The target is a DUF4065 domain-containing protein from Mycobacteroides abscessus, and the sequence used here may be just one domain of it. Its binding site centres on a helix, with neighbouring loops on either side. The binder is a 64-residue miniprotein that meets this surface mainly through its first two helices.

Target sequence: MATANDVAAYILRQRKIVESVRLQKLLYYSQAWHLVAMDAPLFEDQIAAYELGPVVHSVWKKYEGQVTISHRNAVGDPDALTDSEREVVDAVIEAYRRILPFELSALTHIEAPWVDAWARRFDRGISHEAMRSYYASEVVKPKSLRTTPQVPHVPRARVTYIDANEFDEIEDALERPDEPSGLLAAVTRRRK

Starting binder sequence: MELDENLTPRERKIVEIFRAMQRRVEEEGLTPRQVDSEMHRIMHAIHEGDEGIERAREYLGLSR

This is the structural model for those sequences.
């Protein structure tokens, strides 16, 4: 089974440079949607509620102090993922690609898994069941969170319940300027 | 892309706070330690309820 650092290395390989905040949120959503799609965890590393949202501490520790992380500095083995695991992670990367790092953070702060874990005094761990239950419900009611992009394309019944507005977020991204610098612009410019 | 109209007013205010923090981090070049300190203050205010959300928004210069 891949570790969270192996999954992080895969994300970094696909994106080249990722903000630390974005990396943690993509790990979180990869785990959550893998639980929905496969009824099994993508990794066993614990996820906990931190002030900026869910954090995989074992990955955060490896990149501590870095604002952005380059694939050249990645720890872990991106080839440890199976083909089906990569499909889920790729779907998550695509589904969230237009959302800025702090927007991803904000999104997690309005979703029950983080909210409920953060409210607990003694244990801020985010359980697999909390993630699976909540994000499975998002498949049924995708309109409740407009800023959540299209639910990642997983095998189940996704298409039969999606209206046109929920598909058009990809079109909006395609209408953005064709700058190859989406992530690099965020690193080198003050906005984005 | 515009914020989702299905967000509650409270949720929109929270999202706006995070967007403002992102702009501030980028424009002022905040260090990771500074970001941690500012987000701790803001999250504490948000958890105090609606009055705390308004204080955080005022602190960040957002419209009422």
């Amino acid at each position: 089974m891949a570790t969270a650092n192996d999954v992080a290395a895969y994300i970094l390989r696909q994106r080249k440079i990722v903000e630390s905040v974005r990396l943690q949120k993509l790990l979180y959503y990869s785990q959550a949607w893998h639980l929905v799609a496969m009824d099994a965890p993508l990794f066993e590393d614990q996820i906990a509620a931190y002030e900026l949202g869910p954090v995989v501490h074992s990955v955060w520790k490896k990149y501590e102090g870095q604002v952005t992380i380059s694939h050249r500095n990645a720890v872990g083995d991106p080839d440890a993922l199976t083909d089906s695991e990569r499909e889920v992670v790729d779907a998550v990367i695509e589904a969230y690609r237009r959302i800025l790092p702090f927007e991803l953070s904000a999104l997690t702060h309005i979703e029950a898994p983080w909210v409920d874990a953060w409210a607990r005094r003694f244990d801020r761990g985010i359980s697999h069941e909390a993630m699976r239950s909540y994000y499975a419900s998002e498949v049924v009611k995708p309109k409740s969170l407009r800023t959540t992009p299209q639910v990642p394309h997983v095998p189940r019944a996704r298409v039969t319940y999606i209206d046109a507005n929920e598909f058009d977020e990809i079109e909006d991204a395609l209408e953005r300027p064709d700058e190859p610098s989406g992530l690099l612009a965020a690193v080198t410019r003050r906005r984005k | 892309m515009e914020l989702d109209e299905n967000l509650t007013p409270r949720e929109r205010k929270i999202v706006e706070i995070f967007r403002a923090m992102q702009r501030r981090v980028e424009e002022e070049g905040l260090t990771p330690r500074q970001v941690d300190s500012e987000m701790h203050r803001i999250m504490h205010a948000i958890h105090e309820g609606d009055e705390g959300i308004e204080r955080a928004r005022e602190y960040l210069g957002l419209s009422r």

All structures and changes in binding described here are computational predictions rather than experimental observations. Each design makes one or more swaps in the template, meaning the best binder so far, and is compared with it.

## Design 1: Glu26Ala

Glu26, in the binder's first helix, has no steady contact with the target. Swapping it for alanine gives a design that ranks worse, and the complex can no longer be modelled with confidence. Interface contacts do not explain this, although a surface glutamate can help stabilize the binder's own fold.

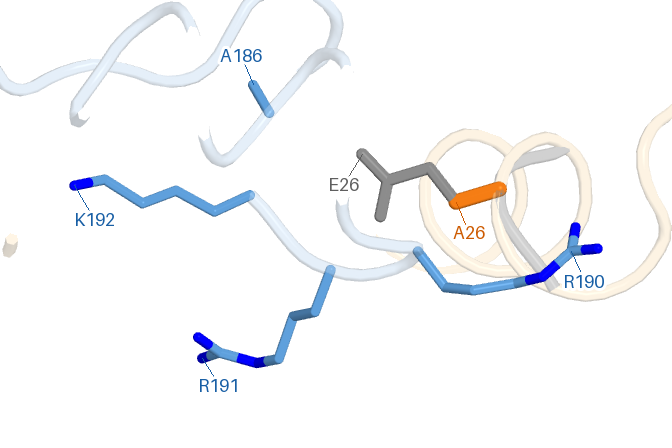
Glu26Ala overlaid on the template's pose with target Ala186, Arg190, Arg191 and Lys192, showing the old side chain in gray, the new one in orange and target residues in blue. Throughout, dashed lines are the polar contacts of just the one model drawn; only those that persist from model to model count as bonds in the text.

## Design 2: Met39Leu

In the second helix, binder Met39 rests against target Leu52. Leucine in its place is predicted to diminish binding, and no reliable pose emerges. Both residues are hydrophobic, but leucine branches where methionine is slender and flexible, so shape may be the difficulty.

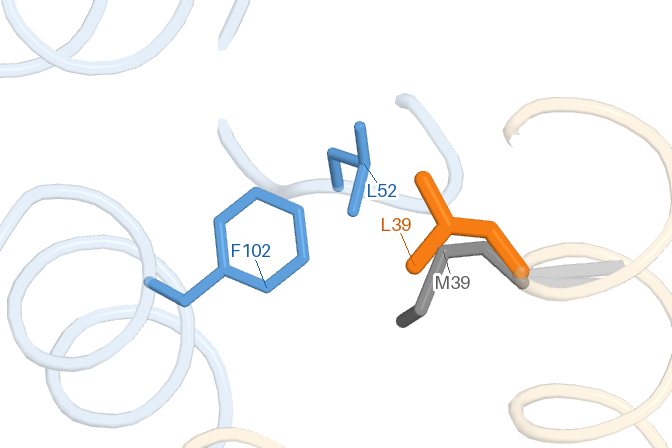
Met39Leu overlaid on the template's pose, with target Leu52 and Phe102.

## Design 3: Val25Trp

Binder Val25, in the first helix, touches the ring of target Phe102. The tryptophan variant ranks lower, and its placement is uncertain. A space that suits a small valine probably cannot accommodate the much larger indole ring.

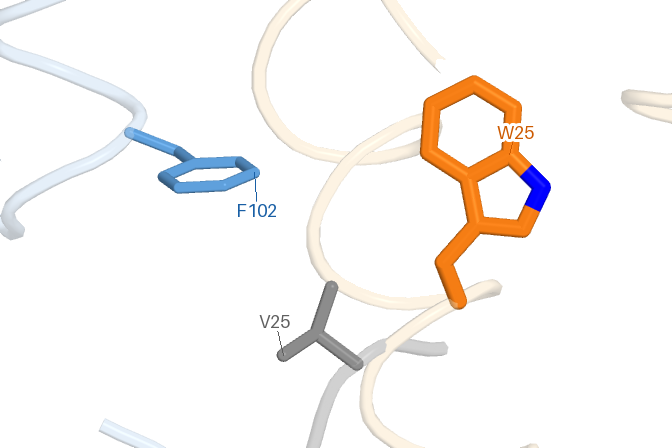
Val25Trp overlaid on the template's pose, with target Phe102.

## Design 4: Leu7Tyr

Leu7 lies in the binder's N-terminal loop and only grazes target Ile110. With tyrosine here, the design ranks worse and lacks a dependable pose. So faint a contact offers little explanation, though the bulky ring could disturb how the loop settles. The starting binder remains the template.

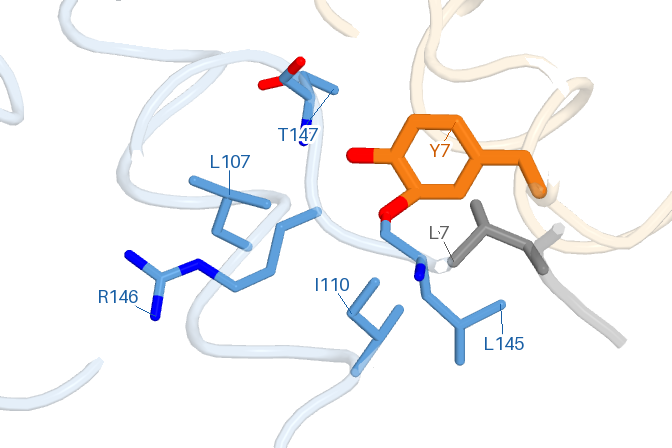
Leu7Tyr with target Leu107, Ile110, Leu145, Arg146 and Thr147.

## Design 5: Met43Ser

Met43 extends from the binder's second helix to target Glu51, His109 and Trp114. Shortening it to serine is predicted to boost binding, and this design becomes the template.

Ser43 forms hydrogen bonds with the backbone of Glu51 and with His109. The pose also shifts, bringing binder Ile14 against target Ile110 and binder Met39 against target Glu51. A small hydroxyl-bearing side chain seems to suit this partly polar spot, and losing the methionine's bulk may let the helices seat more favorably.

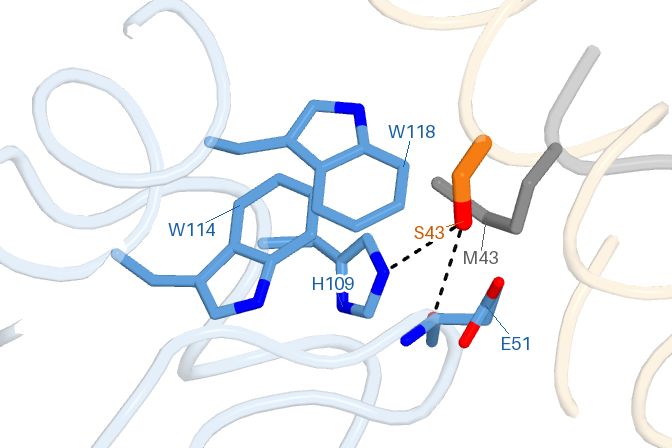
Met43Ser with target Glu51, His109, Trp114 and Trp118.

## Design 6: Glu11Gln, Met21Ala and Gln22Tyr

These swaps all fall in the binder's first helix. Glu11 lies against target Ile110, while Met21 and Gln22 touch target Phe102, with Gln22 also hydrogen bonding to its backbone. The combination ranks far worse, with no trustworthy pose. It removes a charge, trims a hydrophobic side chain and replaces an amide with a ring all at once, so this result cannot single out a cause.

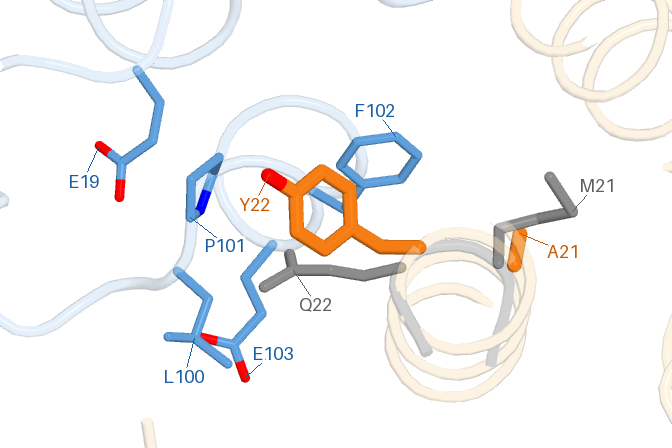
Gln22Tyr and Met21Ala overlaid on the template's pose, with target Glu19, Leu100, Pro101, Phe102 and Glu103.

## Design 7: Met39Gln

Binder Met39, which now contacts both Glu51 and Leu52 of the target, is swapped for glutamine. Predicted binding diminishes sharply, and the binder's position becomes unclear. Glutamine has a similar length but would put a polar amide beside Leu52. Taken with the leucine result, this suggests that the position is sensitive to both polarity and branched bulk.

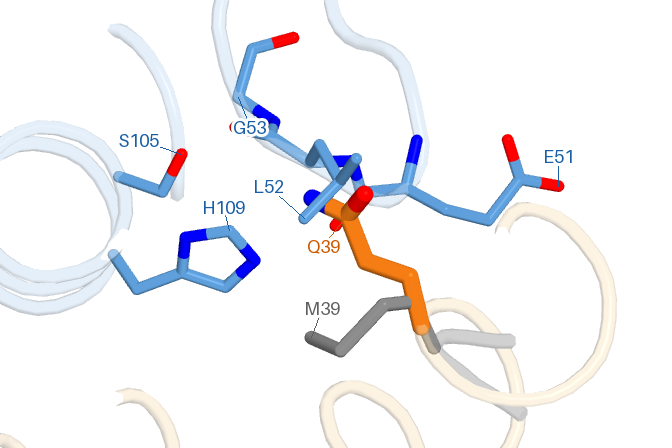
Met39Gln overlaid on the template's pose, with target Glu51, Leu52, Gly53, Ser105 and His109.

## Design 8: Gln22Tyr

Here the swap at binder Gln22 is made alone, replacing the amide that lies against target Phe102 and hydrogen bonds to its backbone. The design ranks far lower and yields no convincing complex. Tyrosine probably cannot reproduce that bond, because its hydroxyl sits at the far end of a rigid ring. This swap could by itself account for the result of design 6.

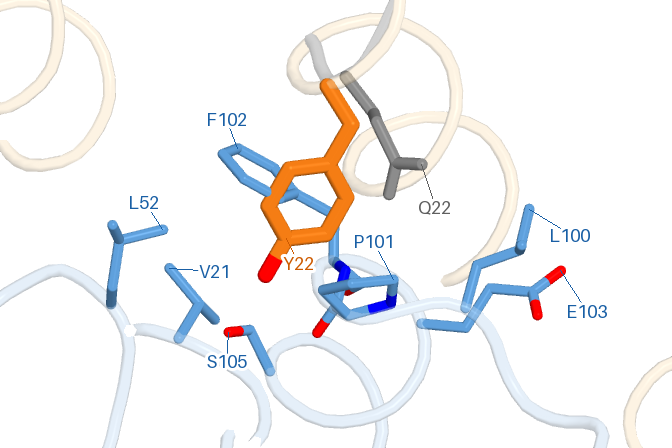
Gln22Tyr overlaid on the template's pose, with target Val21, Leu52, Leu100, Pro101, Phe102, Glu103 and Ser105.

## Design 9: Arg19Val

Arg19, in the binder's first helix, lies alongside target Glu103 and forms a salt bridge with it. Valine is predicted to diminish binding greatly, leaving the pose unresolved. The likely cost is the salt bridge, which a short, uncharged side chain cannot make. Valine is also less favorable in a helix.

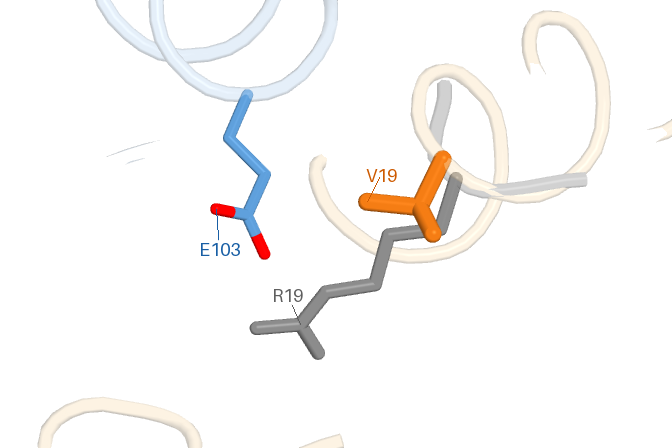
Arg19Val overlaid on the template's pose, with target Glu103.

## Design 10: Glu11Leu

Binder Glu11 touches the hydrophobic side chain of target Ile110, and this swap puts a leucine there. The result ranks far worse, without a credible pose. The Ile110 contact does not explain the loss, since leucine is normally a good partner for isoleucine. Glutamate may supply something beyond packing.

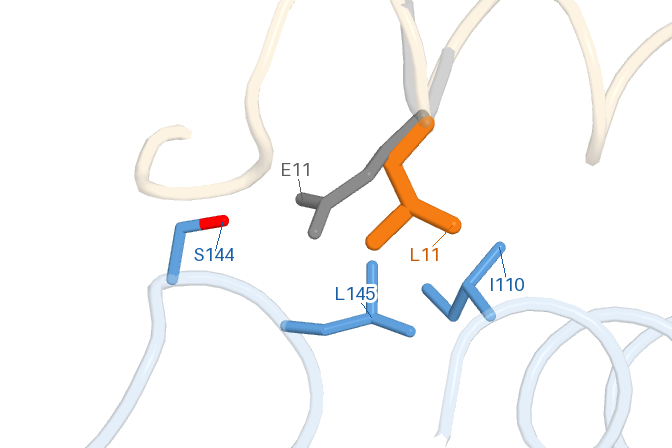
Glu11Leu overlaid on the template's pose, with target Ile110, Ser144 and Leu145.

## Design 11: Glu11Gln

The same binder glutamate beside target Ile110 now becomes glutamine, which keeps its shape and removes its charge. This design ranks far lower, and its pose is again uncertain. Since both neutral replacements fare badly, the negative charge probably matters, although this template shows no salt bridge from Glu11 to the target. Design 6 therefore contains two swaps that are each harmful alone, while the effect of Met21Ala remains unknown.

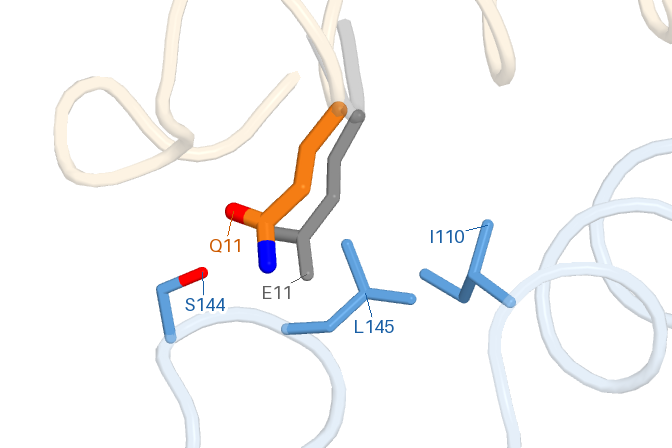
Glu11Gln overlaid on the template's pose, with target Ile110, Ser144 and Leu145.

## Design 12: Pro32Met

Pro32, early in the binder's second helix, touches target Val67 in the starting complex but has no steady contact in the current template. Methionine here ranks better and is carried forward.

Met32 reaches Val67, and binder Ser43 gains a packing contact with target Glu51. The longer, flexible hydrophobic side chain appears to span a gap that the compact proline ring leaves open.

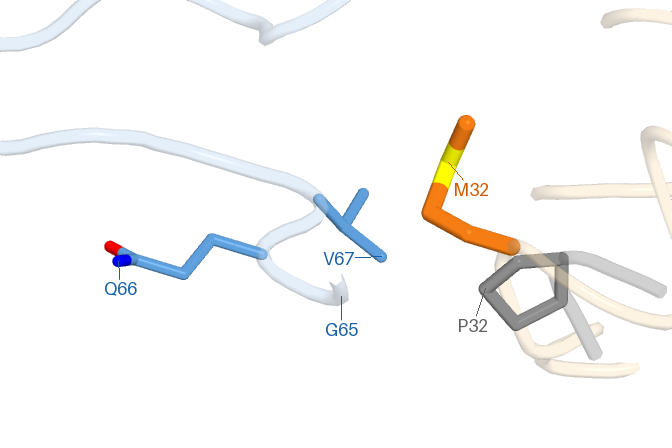
Pro32Met with target Gly65, Gln66 and Val67.

## Design 13: Phe18Tyr

Binder Phe18 projects from the first helix and nestles among target Phe102, Ser105, Ala106 and His109. Adding a hydroxyl to make tyrosine is predicted to diminish binding severely, and no reliable arrangement of the two proteins is found. The ring probably fits snugly, leaving the hydroxyl short of either room or a hydrogen-bonding partner.

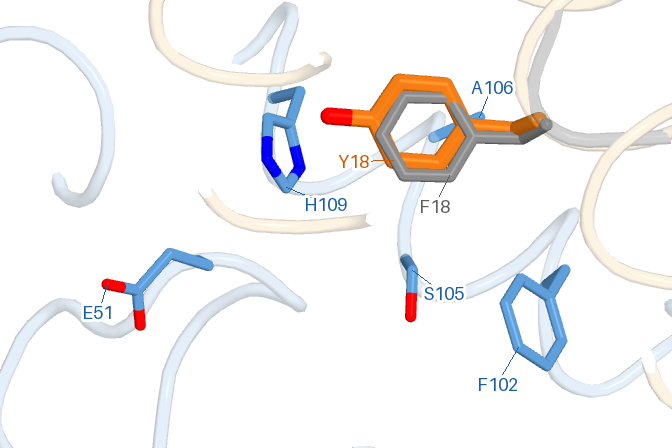
Phe18Tyr overlaid on the template's pose, with target Glu51, Phe102, Ser105, Ala106 and His109.

## Design 14: Asp36Asn

Asp36, in the binder's second helix, just brushes target Leu52. Its neutral counterpart, asparagine, ranks higher and gives the new template.

Asn36 is equally marginal at the interface, and the gains appear far away in the binder's N-terminal loop. Binder Glu2 meets target Arg146, while binder Leu3 forms backbone-to-backbone hydrogen bonds with target Arg146 and Thr147. The local contacts do not explain how the swap brings this about.

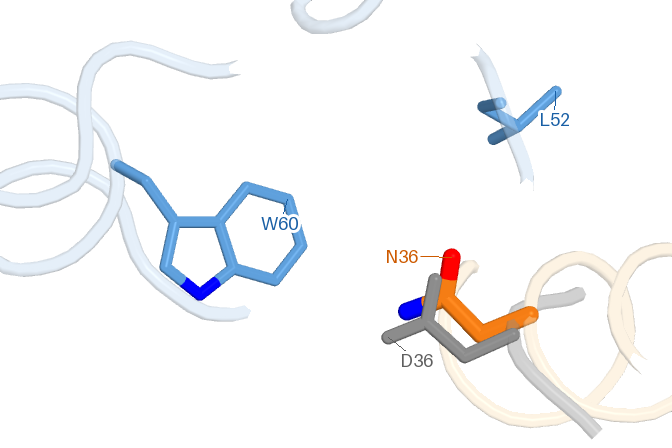
Asp36Asn with target Leu52 and Trp60.

## Design 15: Glu5Tyr, Asn36Glu and Met39Ala

Glu5, in the binder's N-terminal loop, shares a backbone hydrogen bond with target Ser144. In the second helix, Asn36 skims target Leu52, and Met39 now sits against target Leu52 and Phe102. Together, the three swaps are predicted to boost binding, and all are kept.

Tyr5 retains the backbone bond and also lies against target Ser144, Thr147, Thr148 and Pro149. Glu36 only grazes target Trp60, while Ala39 keeps the contact with Leu52 but not Phe102. Elsewhere, binder Asn6 meets target Pro142, binder Met21 reaches target Leu52, and binder Glu11 gains a salt bridge with target Lys143. Binder His40 and His47 lose their packing against target Glu51 and Ala119, respectively.

The tyrosine ring plausibly gives the target loop a broad surface to rest on, and alanine brings neither leucine's branching nor glutamine's polarity. No swap is tested alone, however, so none can take the credit.

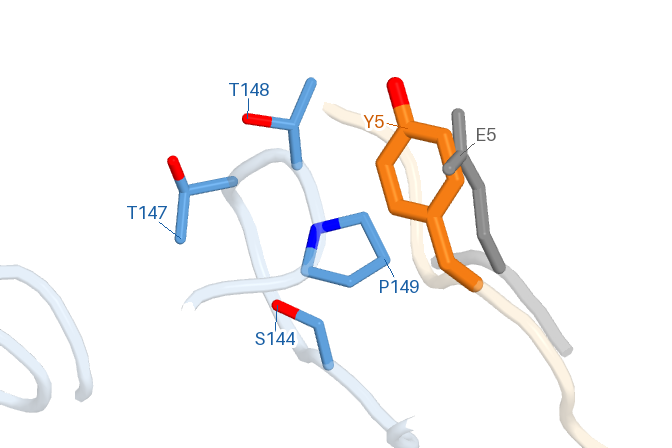
Glu5Tyr with target Ser144, Thr147, Thr148 and Pro149.

## What the predictions favor

Design 15 is the best overall, ranking far better than the starting binder, and its interface is modelled with confidence. It differs from the start by Glu5Tyr, Pro32Met, Asp36Glu, Met39Ala and Met43Ser.

Final binder sequence: MELDYNLTPRERKIVEIFRAMQRRVEEEGLTMRQVESEAHRISHAIHEGDEGIERAREYLGLSR

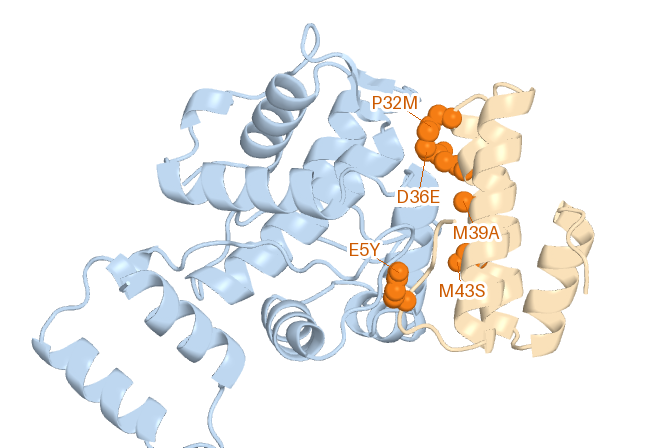
The whole final complex, with the target in pale blue, the binder in pale orange and side chains that differ from the start as orange spheres.

Against the target's central helix, the predictions favor keeping the binder's first helix as it is. Binder Phe18 supplies a nonpolar ring, Arg19 a positive charge for target Glu103, and Gln22 an amide for the backbone of target Phe102. Binder Met21 and Val25 add hydrophobic contact with Phe102. Position 11 favors glutamate, which in the final model pairs with target Lys143.

The binder's second helix offers more room for change. The models favor a long hydrophobic side chain at position 32 to reach target Val67, and a small polar one at 43 beside target Glu51. Position 39, facing target Leu52, accepts methionine or, in the final combination, alanine. Position 36 shows no consistent charge preference. The binder's N-terminal loop extends the interface through backbone hydrogen bonds to target Ser144 and Arg146, with an aromatic ring at position 5 in the best design.

The predictions argue against tyrosine at binder positions 7, 18 and 22, tryptophan at 25, and leucine or glutamine at 39. They also disfavor removing the charges at 11, 19 and 26, even though Glu26 makes no steady contact with the target.